# Reading a minibinder interface, swap by swap

The surface this minibinder covers is made of several strands, their neighboring loops and a short stretch of helix. It offers a phenylalanine and aliphatic side chains to pack against, with glutamates and arginines among them. It belongs to a BON domain-containing protein from Rhizobium, and the sequence below may represent just one domain.

Target: MLGFPAFTDHEEPGRQGHSDAATRASVESALHATGDIEADEIIVGMSGAYVVLEGFVRRRGDVERAVEIAESIVGRGYVHSRLLRR

Starting binder, 87 residues: SEKIVEKFKEKIPNAEILEAFEEPDGTQVQMKVGKYYFYTKVTKEGVYAAAAKSEDGPRYMLTNNAPLDKDIAELAKKIVKFVEANR

This is the structural model for those sequences.
């Protein structure tokens, strides 16, 4: 019988069949919530199964931090960075 | 970064190199070509750039979620084409 709920035990966020719009919105929200990354200059896009980050960050290390935040939503290895530091 | 700047100047002889610096994941080079500004990044995975009409003005990516260019020569072709198309 149904001894464990398969729909509530997803292995990683963002791999569970969310629509592209929902995935993009989740990543955008997470980037803005950090508060110390200027997320308004980051454009979150989708390319197949990948999240693509384009645009600009202000501080050294913010590229890596933005990627880590996005990976926390969609899974390690599912983020492509095209960010530049300004 | 010296090698990367030399490669850009080889492929874009009229480029004015404004800034070049190292990042953990690659080398960023800013240049002026004609009346336009380009912010380029060279990484192990490929090369990409953004363009602007002024140093402090709006910037836009030269990519549309396309695969990264494989080297500086391919990116340079895009930069030259952009400048010529927007003369």
């Amino acid at each position: 019988m149904l001894g464990f709920p398969a729909f509530t035990d997803h292995e990683e966020p963002g791999r569970q069949g969310h629509s592209d719009a929902a995935t993009r919105a989740s990543v955008e929200s997470a980037l803005h919530a950090t508060g110390d990354i200027e997320a308004d200059e980051i454009i979150v896009g989708m390319s197949g199964a990948y999240v693509v980050l384009e645009g600009f960050v202000r501080r050294r290390g913010d590229v890596e931090r933005a990627v880590e935040i996005a990976e926390s939503i969609v899974g390690r290895g599912y983020v492509h960075s095209r960010l530049l530091r300004r | 970064s010296e090698k990367i700047v030399e490669k850009f100047k080889e492929k874009i002889p009229n480029a004015e190199i404004l800034e070049a610096f190292e990042e953990p994941d690659g080398t960023q080079v800013q240049m002026k070509v004609g009346k336009y500004y380009f912010y380029t990044k060279v990484t192990k995975e490929g090369v990409y750039a953004a363009a602007a009409k002024s140093e402090d003005g709006p910037r836009y990516m030269l990519t549309n979620n396309a695969p990264l260019d494989k080297d500086i020569a391919e990116l340079a072709k895009k930069i030259v084409k952009f400048v010529e198309a927007n003369r």

Every structure and change in binding described here is computed, not measured. Each step makes one swap in the working design, the best binder so far, and is judged against it.

## Step 1: L68Q

Does L68Q bring stronger binding than the starting design has?

Result: No, predicted binding weakens sharply.

The binder's L68 sits in a loop and rests against target R82. An arginine has a hydrocarbon stem beneath its charged tip, which makes leucine a reasonable neighbor. With polar glutamine here, no reliable binding arrangement emerges, suggesting that this nonpolar contact matters. L68 stays.

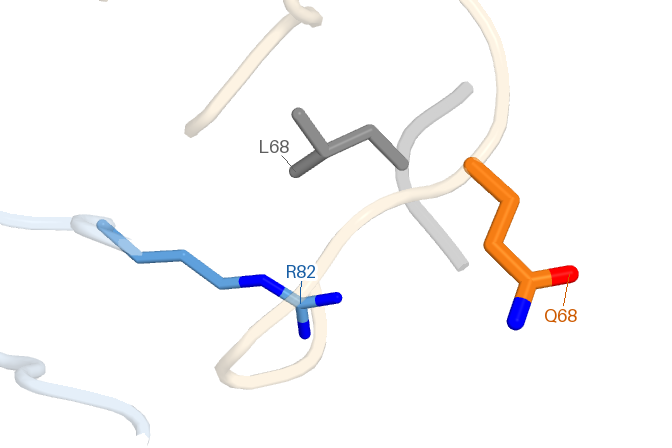
L68Q beside target R82, with the variant overlaid on the earlier pose; the old side chain is gray, the new one orange and target residues blue. These views use one predicted model apiece and draw its polar contacts as dashes; the text goes by what most predictions agree on, which may be fewer bonds.

## Step 2: Y39R

In what direction, if any, does Y39R move binding?

Result: Downward, according to the prediction.

Y39, on the binder's third strand, lies against target F56. Arginine replaces that aromatic ring with a flexible, charged chain, and the binder's placement becomes uncertain. Lost ring-to-ring packing is a plausible cause, and the tyrosine is retained.

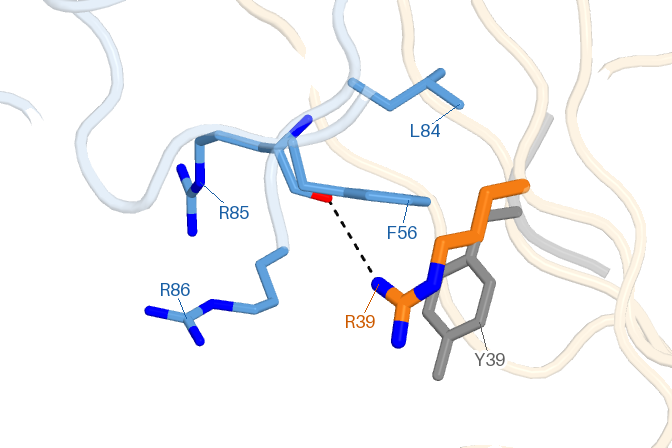
Y39R with target F56, L84, R85 and R86.

## Step 3: D25H

Does D25H compromise binding?

Result: Yes, modelled binding is badly compromised.

The binder's loop residue D25 sits near target E64, so removing one of two negative charges might seem helpful. Yet the histidine variant cannot be placed on the target with confidence. The contacts do not explain why, and D25 remains.

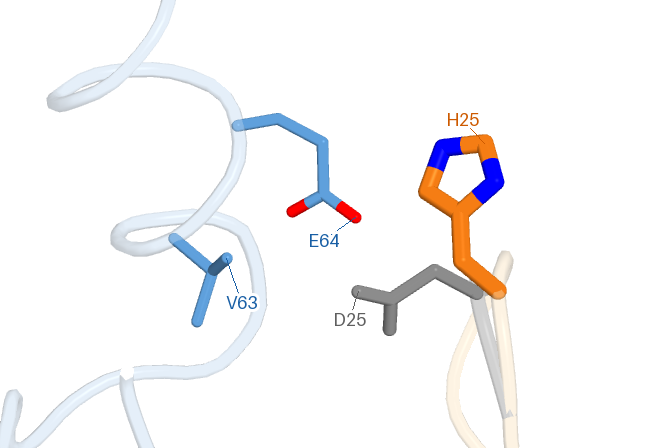
D25H near target V63 and E64.

## Step 4: A52R

Is A52R worth keeping for the sake of binding?

Result: Yes, predicted binding improves with it.

A52, on the binder's fourth strand, has no consistent partner on the target. Arginine reaches far enough to form a salt bridge with target E41 and lean on target F56, gains that apparently outweigh approaching the positive target R86.

Other contacts shift too. Binder Y39 and E55 pick up contacts with target R86, while binder E23 and Y48 lose some packing. A52R joins the working design.

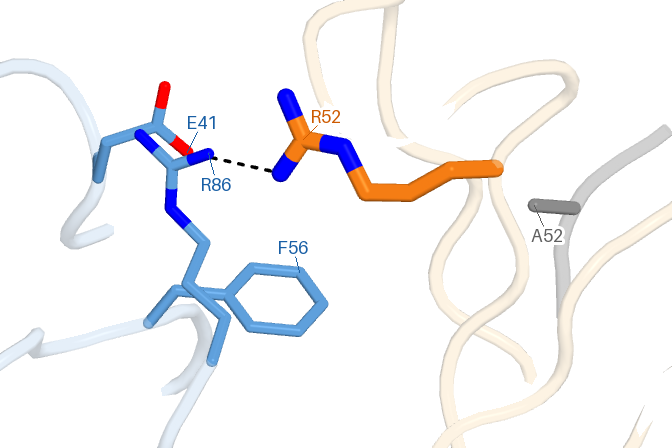
A52R among target E41, F56 and R86.

## Step 5: L68D

Does L68D leave the binder holding the target any differently?

Result: Yes, it is expected to bind more weakly.

An aspartate might in principle pair with target R82, but this one makes no lasting contact, and the leucine's packing is gone. Binder Y48 also loses its contact with target L84 and its hydrogen bond to the backbone of target L83, although binder K41 gains a bond to that backbone. Both polar replacements point to a preference for nonpolar surface here, so L68 stays.

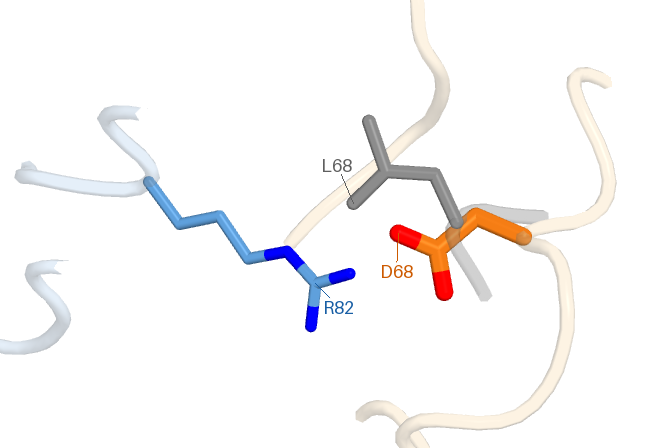
L68D beside target R82.

## Step 6: N65P

Does N65P produce stronger binding than the working design?

Result: Yes, stronger binding is predicted.

The binder's loop residue N65 makes a backbone hydrogen bond to target E54. Proline instead nestles against that glutamate and makes a backbone hydrogen bond to target R82, while binder N64 and A66 give up their backbone bonds to the target.

Proline's ring restricts the backbone, so it may hold the loop in a shape that suits this surface. The working design now carries A52R+N65P.

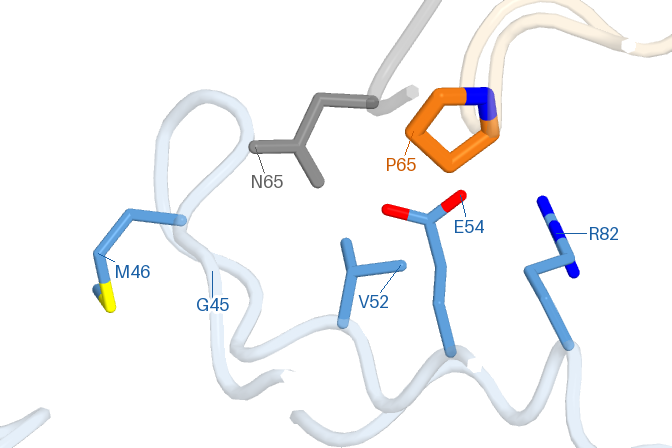
N65P with nearby target residues, including V52, E54 and R82.

## Step 7: A50P

Which way, if either, does A50P shift binding?

Result: Steeply downward in the prediction.

A50, on the binder's fourth strand, sets its small methyl group against target F56. With proline there, no dependable complex appears. Proline lacks the backbone amide hydrogen that strands use to pair, so a residue that suits a loop probably distorts the sheet here. The alanine is kept.

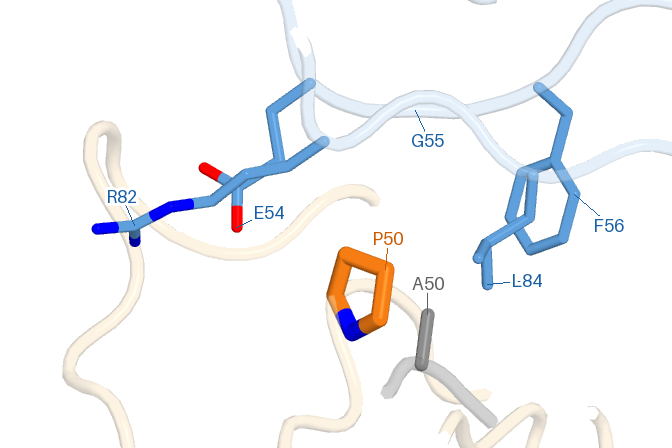
A50P with target E54, G55, F56, R82 and L84.

## Step 8: P65G

Is binding compromised by P65G?

Result: Yes, computed binding suffers severely.

Glycine loses the proline's packing against target E54 and its backbone bond to target R82. The losses spread: binder M61 leaves target I43 and E54, and binder Y48 drops its hydrogen bond to target L83. Glycine is the most flexible residue, which fits the idea that this loop benefits from restraint. P65 stays.

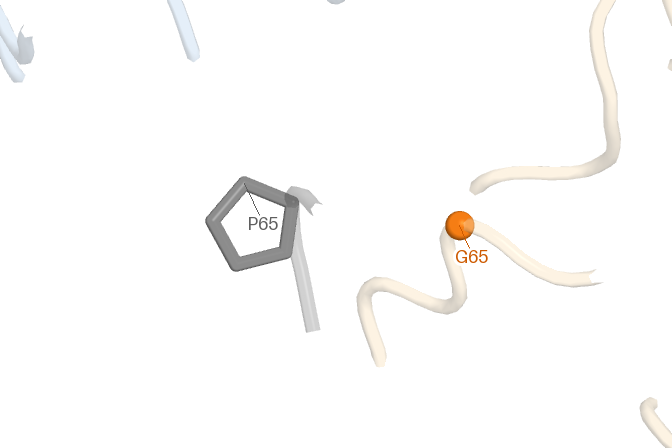
P65G, with the old binder overlaid on the new pose and no target residue near enough to draw.

## Step 9: R52W

If R52W were adopted, would it earn its place?

Result: No, predicted binding declines drastically.

Binder R52 bridges to target E41 and lies against target F56. Tryptophan cannot form the salt bridge and, despite its broad ring, finds no stable contact. Binder R59 loses its hold on target E41 as well. Bulk seems a poor substitute for reach and charge, so R52 remains.

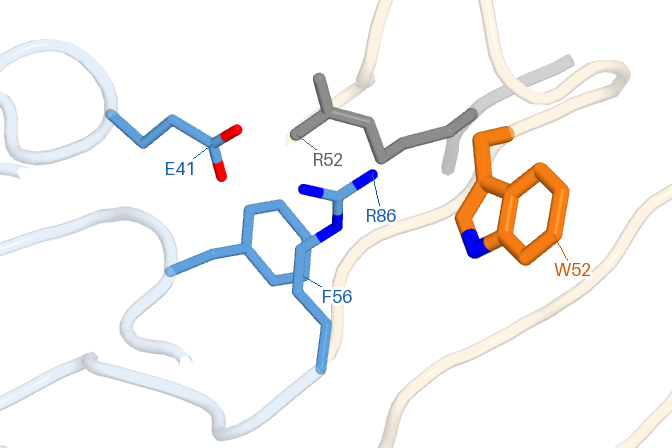
R52W with target E41, F56 and R86.

## Step 10: R52N

Does R52N make any difference to how the binder binds?

Result: Yes, it binds more weakly in the model.

Asparagine only grazes target R86 and keeps neither of the arginine's contacts with target E41 and F56. It is probably too short, and it carries no charge. Removing the like-charge pairing with target R86 does not appear to compensate, and the swap is dropped.

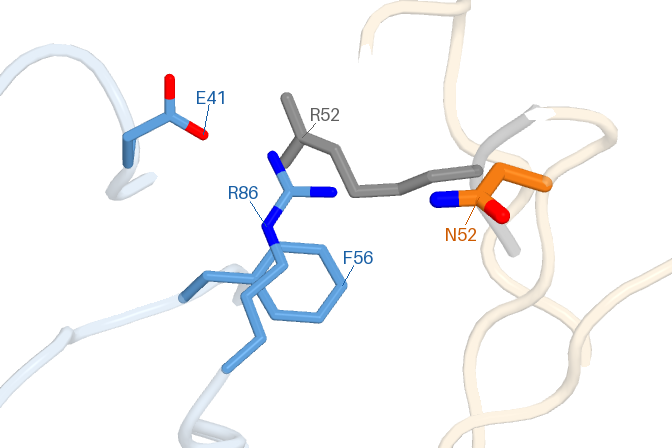
R52N with target E41, F56 and R86.

## Step 11: Y48Q

Does Y48Q bring about tighter binding?

Result: No, binding is predicted to be far weaker.

Y48, on the binder's fourth strand, does two jobs: it presses against target R82 and L84, and it hydrogen bonds to the backbone of target L83. The glutamine variant has no well-defined position on the target. Glutamine can still form hydrogen bonds, so the ring's surface and reach are likely what is missed. Y48 stays.

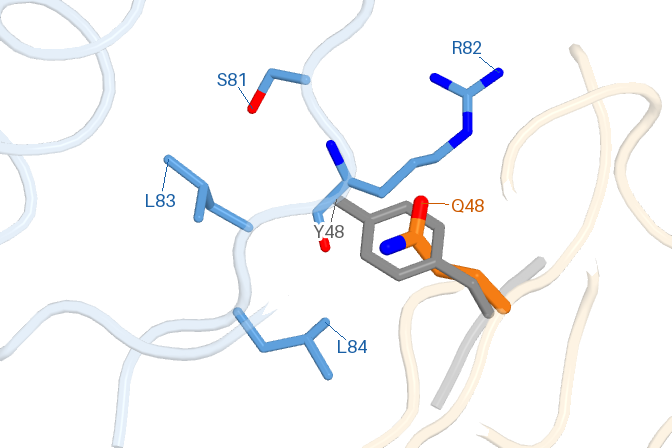
Y48Q alongside target S81, R82, L83 and L84.

## Step 12: T63E

Where, if anywhere, does T63E take binding?

Result: Downward, as computed.

The binder's loop residue T63 just brushes target E54, and so does glutamate. The visible change is nearby, where binder P65 loses its contacts with target E54 and R82, and binder A66 gains a backbone bond to target E54. An added negative charge near that glutamate may nudge the loop out of position. The threonine is retained.

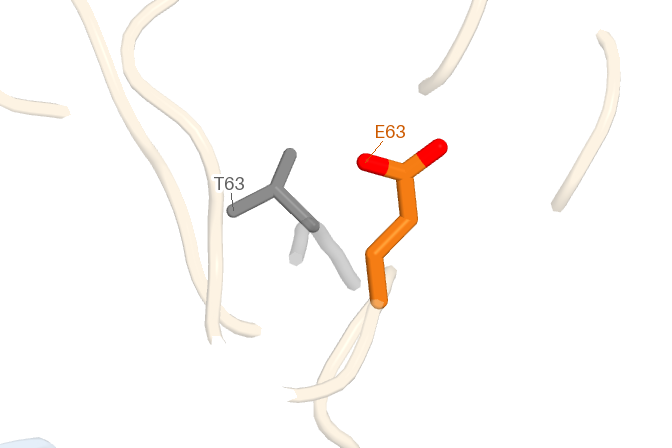
T63E, with no target residue close enough to show.

## Step 13: Q28W

Does Q28W undermine binding?

Result: Yes, and the predicted loss is large.

Q28, on the binder's second strand, fits against target L84 and R85 and hydrogen bonds to the latter's backbone. Tryptophan leaves the complex without a trustworthy arrangement. Its large, rigid ring may crowd the site and fail to reproduce that bond. Q28 remains.

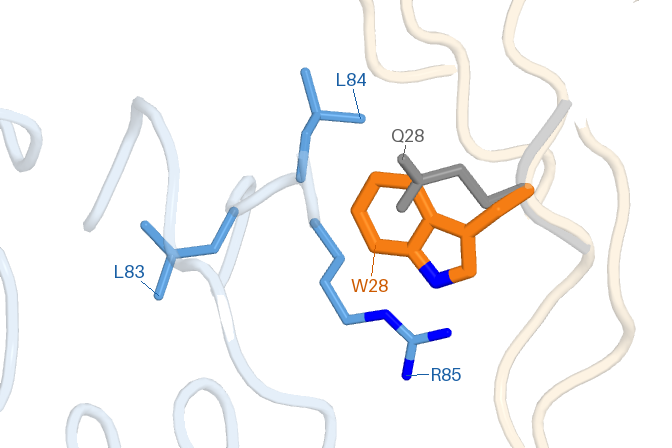
Q28W overlaid on the earlier pose, with target L83, L84 and R85.

## Step 14: R59F

For binding purposes, is R59F worth adopting?

Result: Yes, modelled binding improves with it.

The binder's loop residue R59 is well connected. It hydrogen bonds to the backbones of target D40 and E41, forms a salt bridge with the latter, and touches target I43 and F56. Phenylalanine gives up the polar bonds and settles across target E41, I43, G55 and F56.

Exposed polar bonds compete with water, so covering this partly nonpolar patch with a ring may be worth more, especially as binder R52 still pairs with target E41. The working design becomes A52R+R59F+N65P.

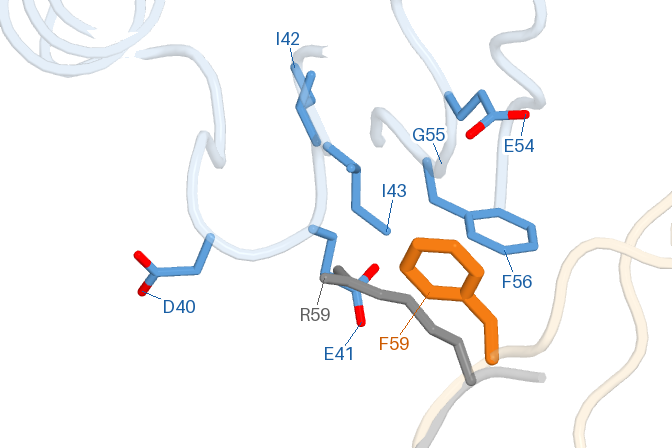
R59F with surrounding target residues, including D40, E41, I43, G55 and F56.

## Step 15: R52Y

Does R52Y leave binding any different from the working design's?

Result: Yes, it is predicted to be weaker.

Binder R52 now lies against target R86 as well as F56, while keeping its salt bridge to target E41. Tyrosine sustains none of these contacts, and binder F59 loses its packing against target E41. Another neutral replacement falling short supports a role for the charge. R52 stays.

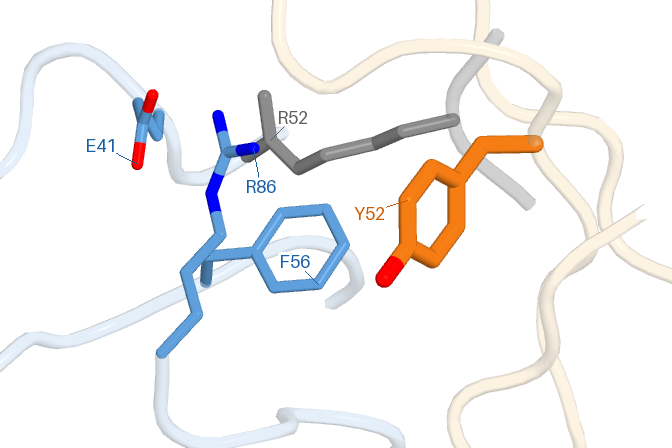
R52Y with target E41, F56 and R86.

## Step 16: Q30D

Does Q30D lead to stronger binding than the working design?

Result: Yes, computed binding strengthens.

Neither glutamine nor aspartate at this spot on the binder's second strand makes a persistent target contact. Elsewhere, binder E23 regains packing against target R85, and binder Y39 against target R86. A negative charge might favor these arginines from a distance, but no direct contact accounts for the gain. Q30D is kept.

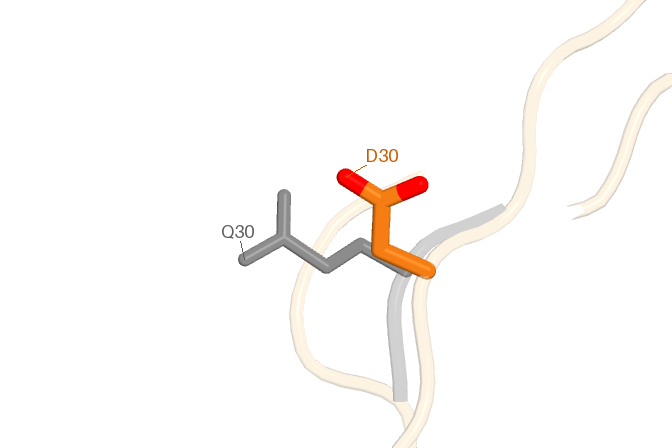
Q30D, with no target residue near enough to appear.

## The resulting design: Q30D+A52R+R59F+N65P

The best design overall carries these four swaps. It is predicted to bind far better than the start, and its interface is modelled with confidence.

Final binder: SEKIVEKFKEKIPNAEILEAFEEPDGTQVDMKVGKYYFYTKVTKEGVYAAARKSEDGPFYMLTNPAPLDKDIAELAKKIVKFVEANR

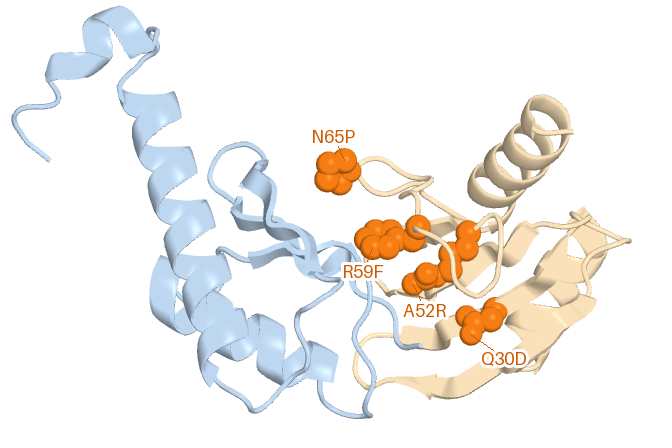
The whole final complex, with the target pale blue, the binder pale orange and the side chains changed by Q30D+A52R+R59F+N65P as orange spheres.

## What this target wants from a binder

The predictions favor surrounding target F56 with aromatic rings at binder positions 39 and 59, a small alanine at 50, and an arginine at 52 that also reaches target E41.

Along target R82 to R85, they favor packing combined with hydrogen bonds to the backbone. The binder's Y48 and Q28 supply both, and its L68 adds a nonpolar contact. A restraining proline suits binder position 65, and aspartate is preferred to the alternative tried at each of positions 25 and 30, for reasons the contacts leave open.

On the binder, the predictions argue against proline at strand position 50, glycine at 65, glutamate at 63, tryptophan at 28 and polar residues at 68. They also disfavor removing the rings at 39 and 48, or trading the long, positive side chain at 52 for a short or aromatic neutral one.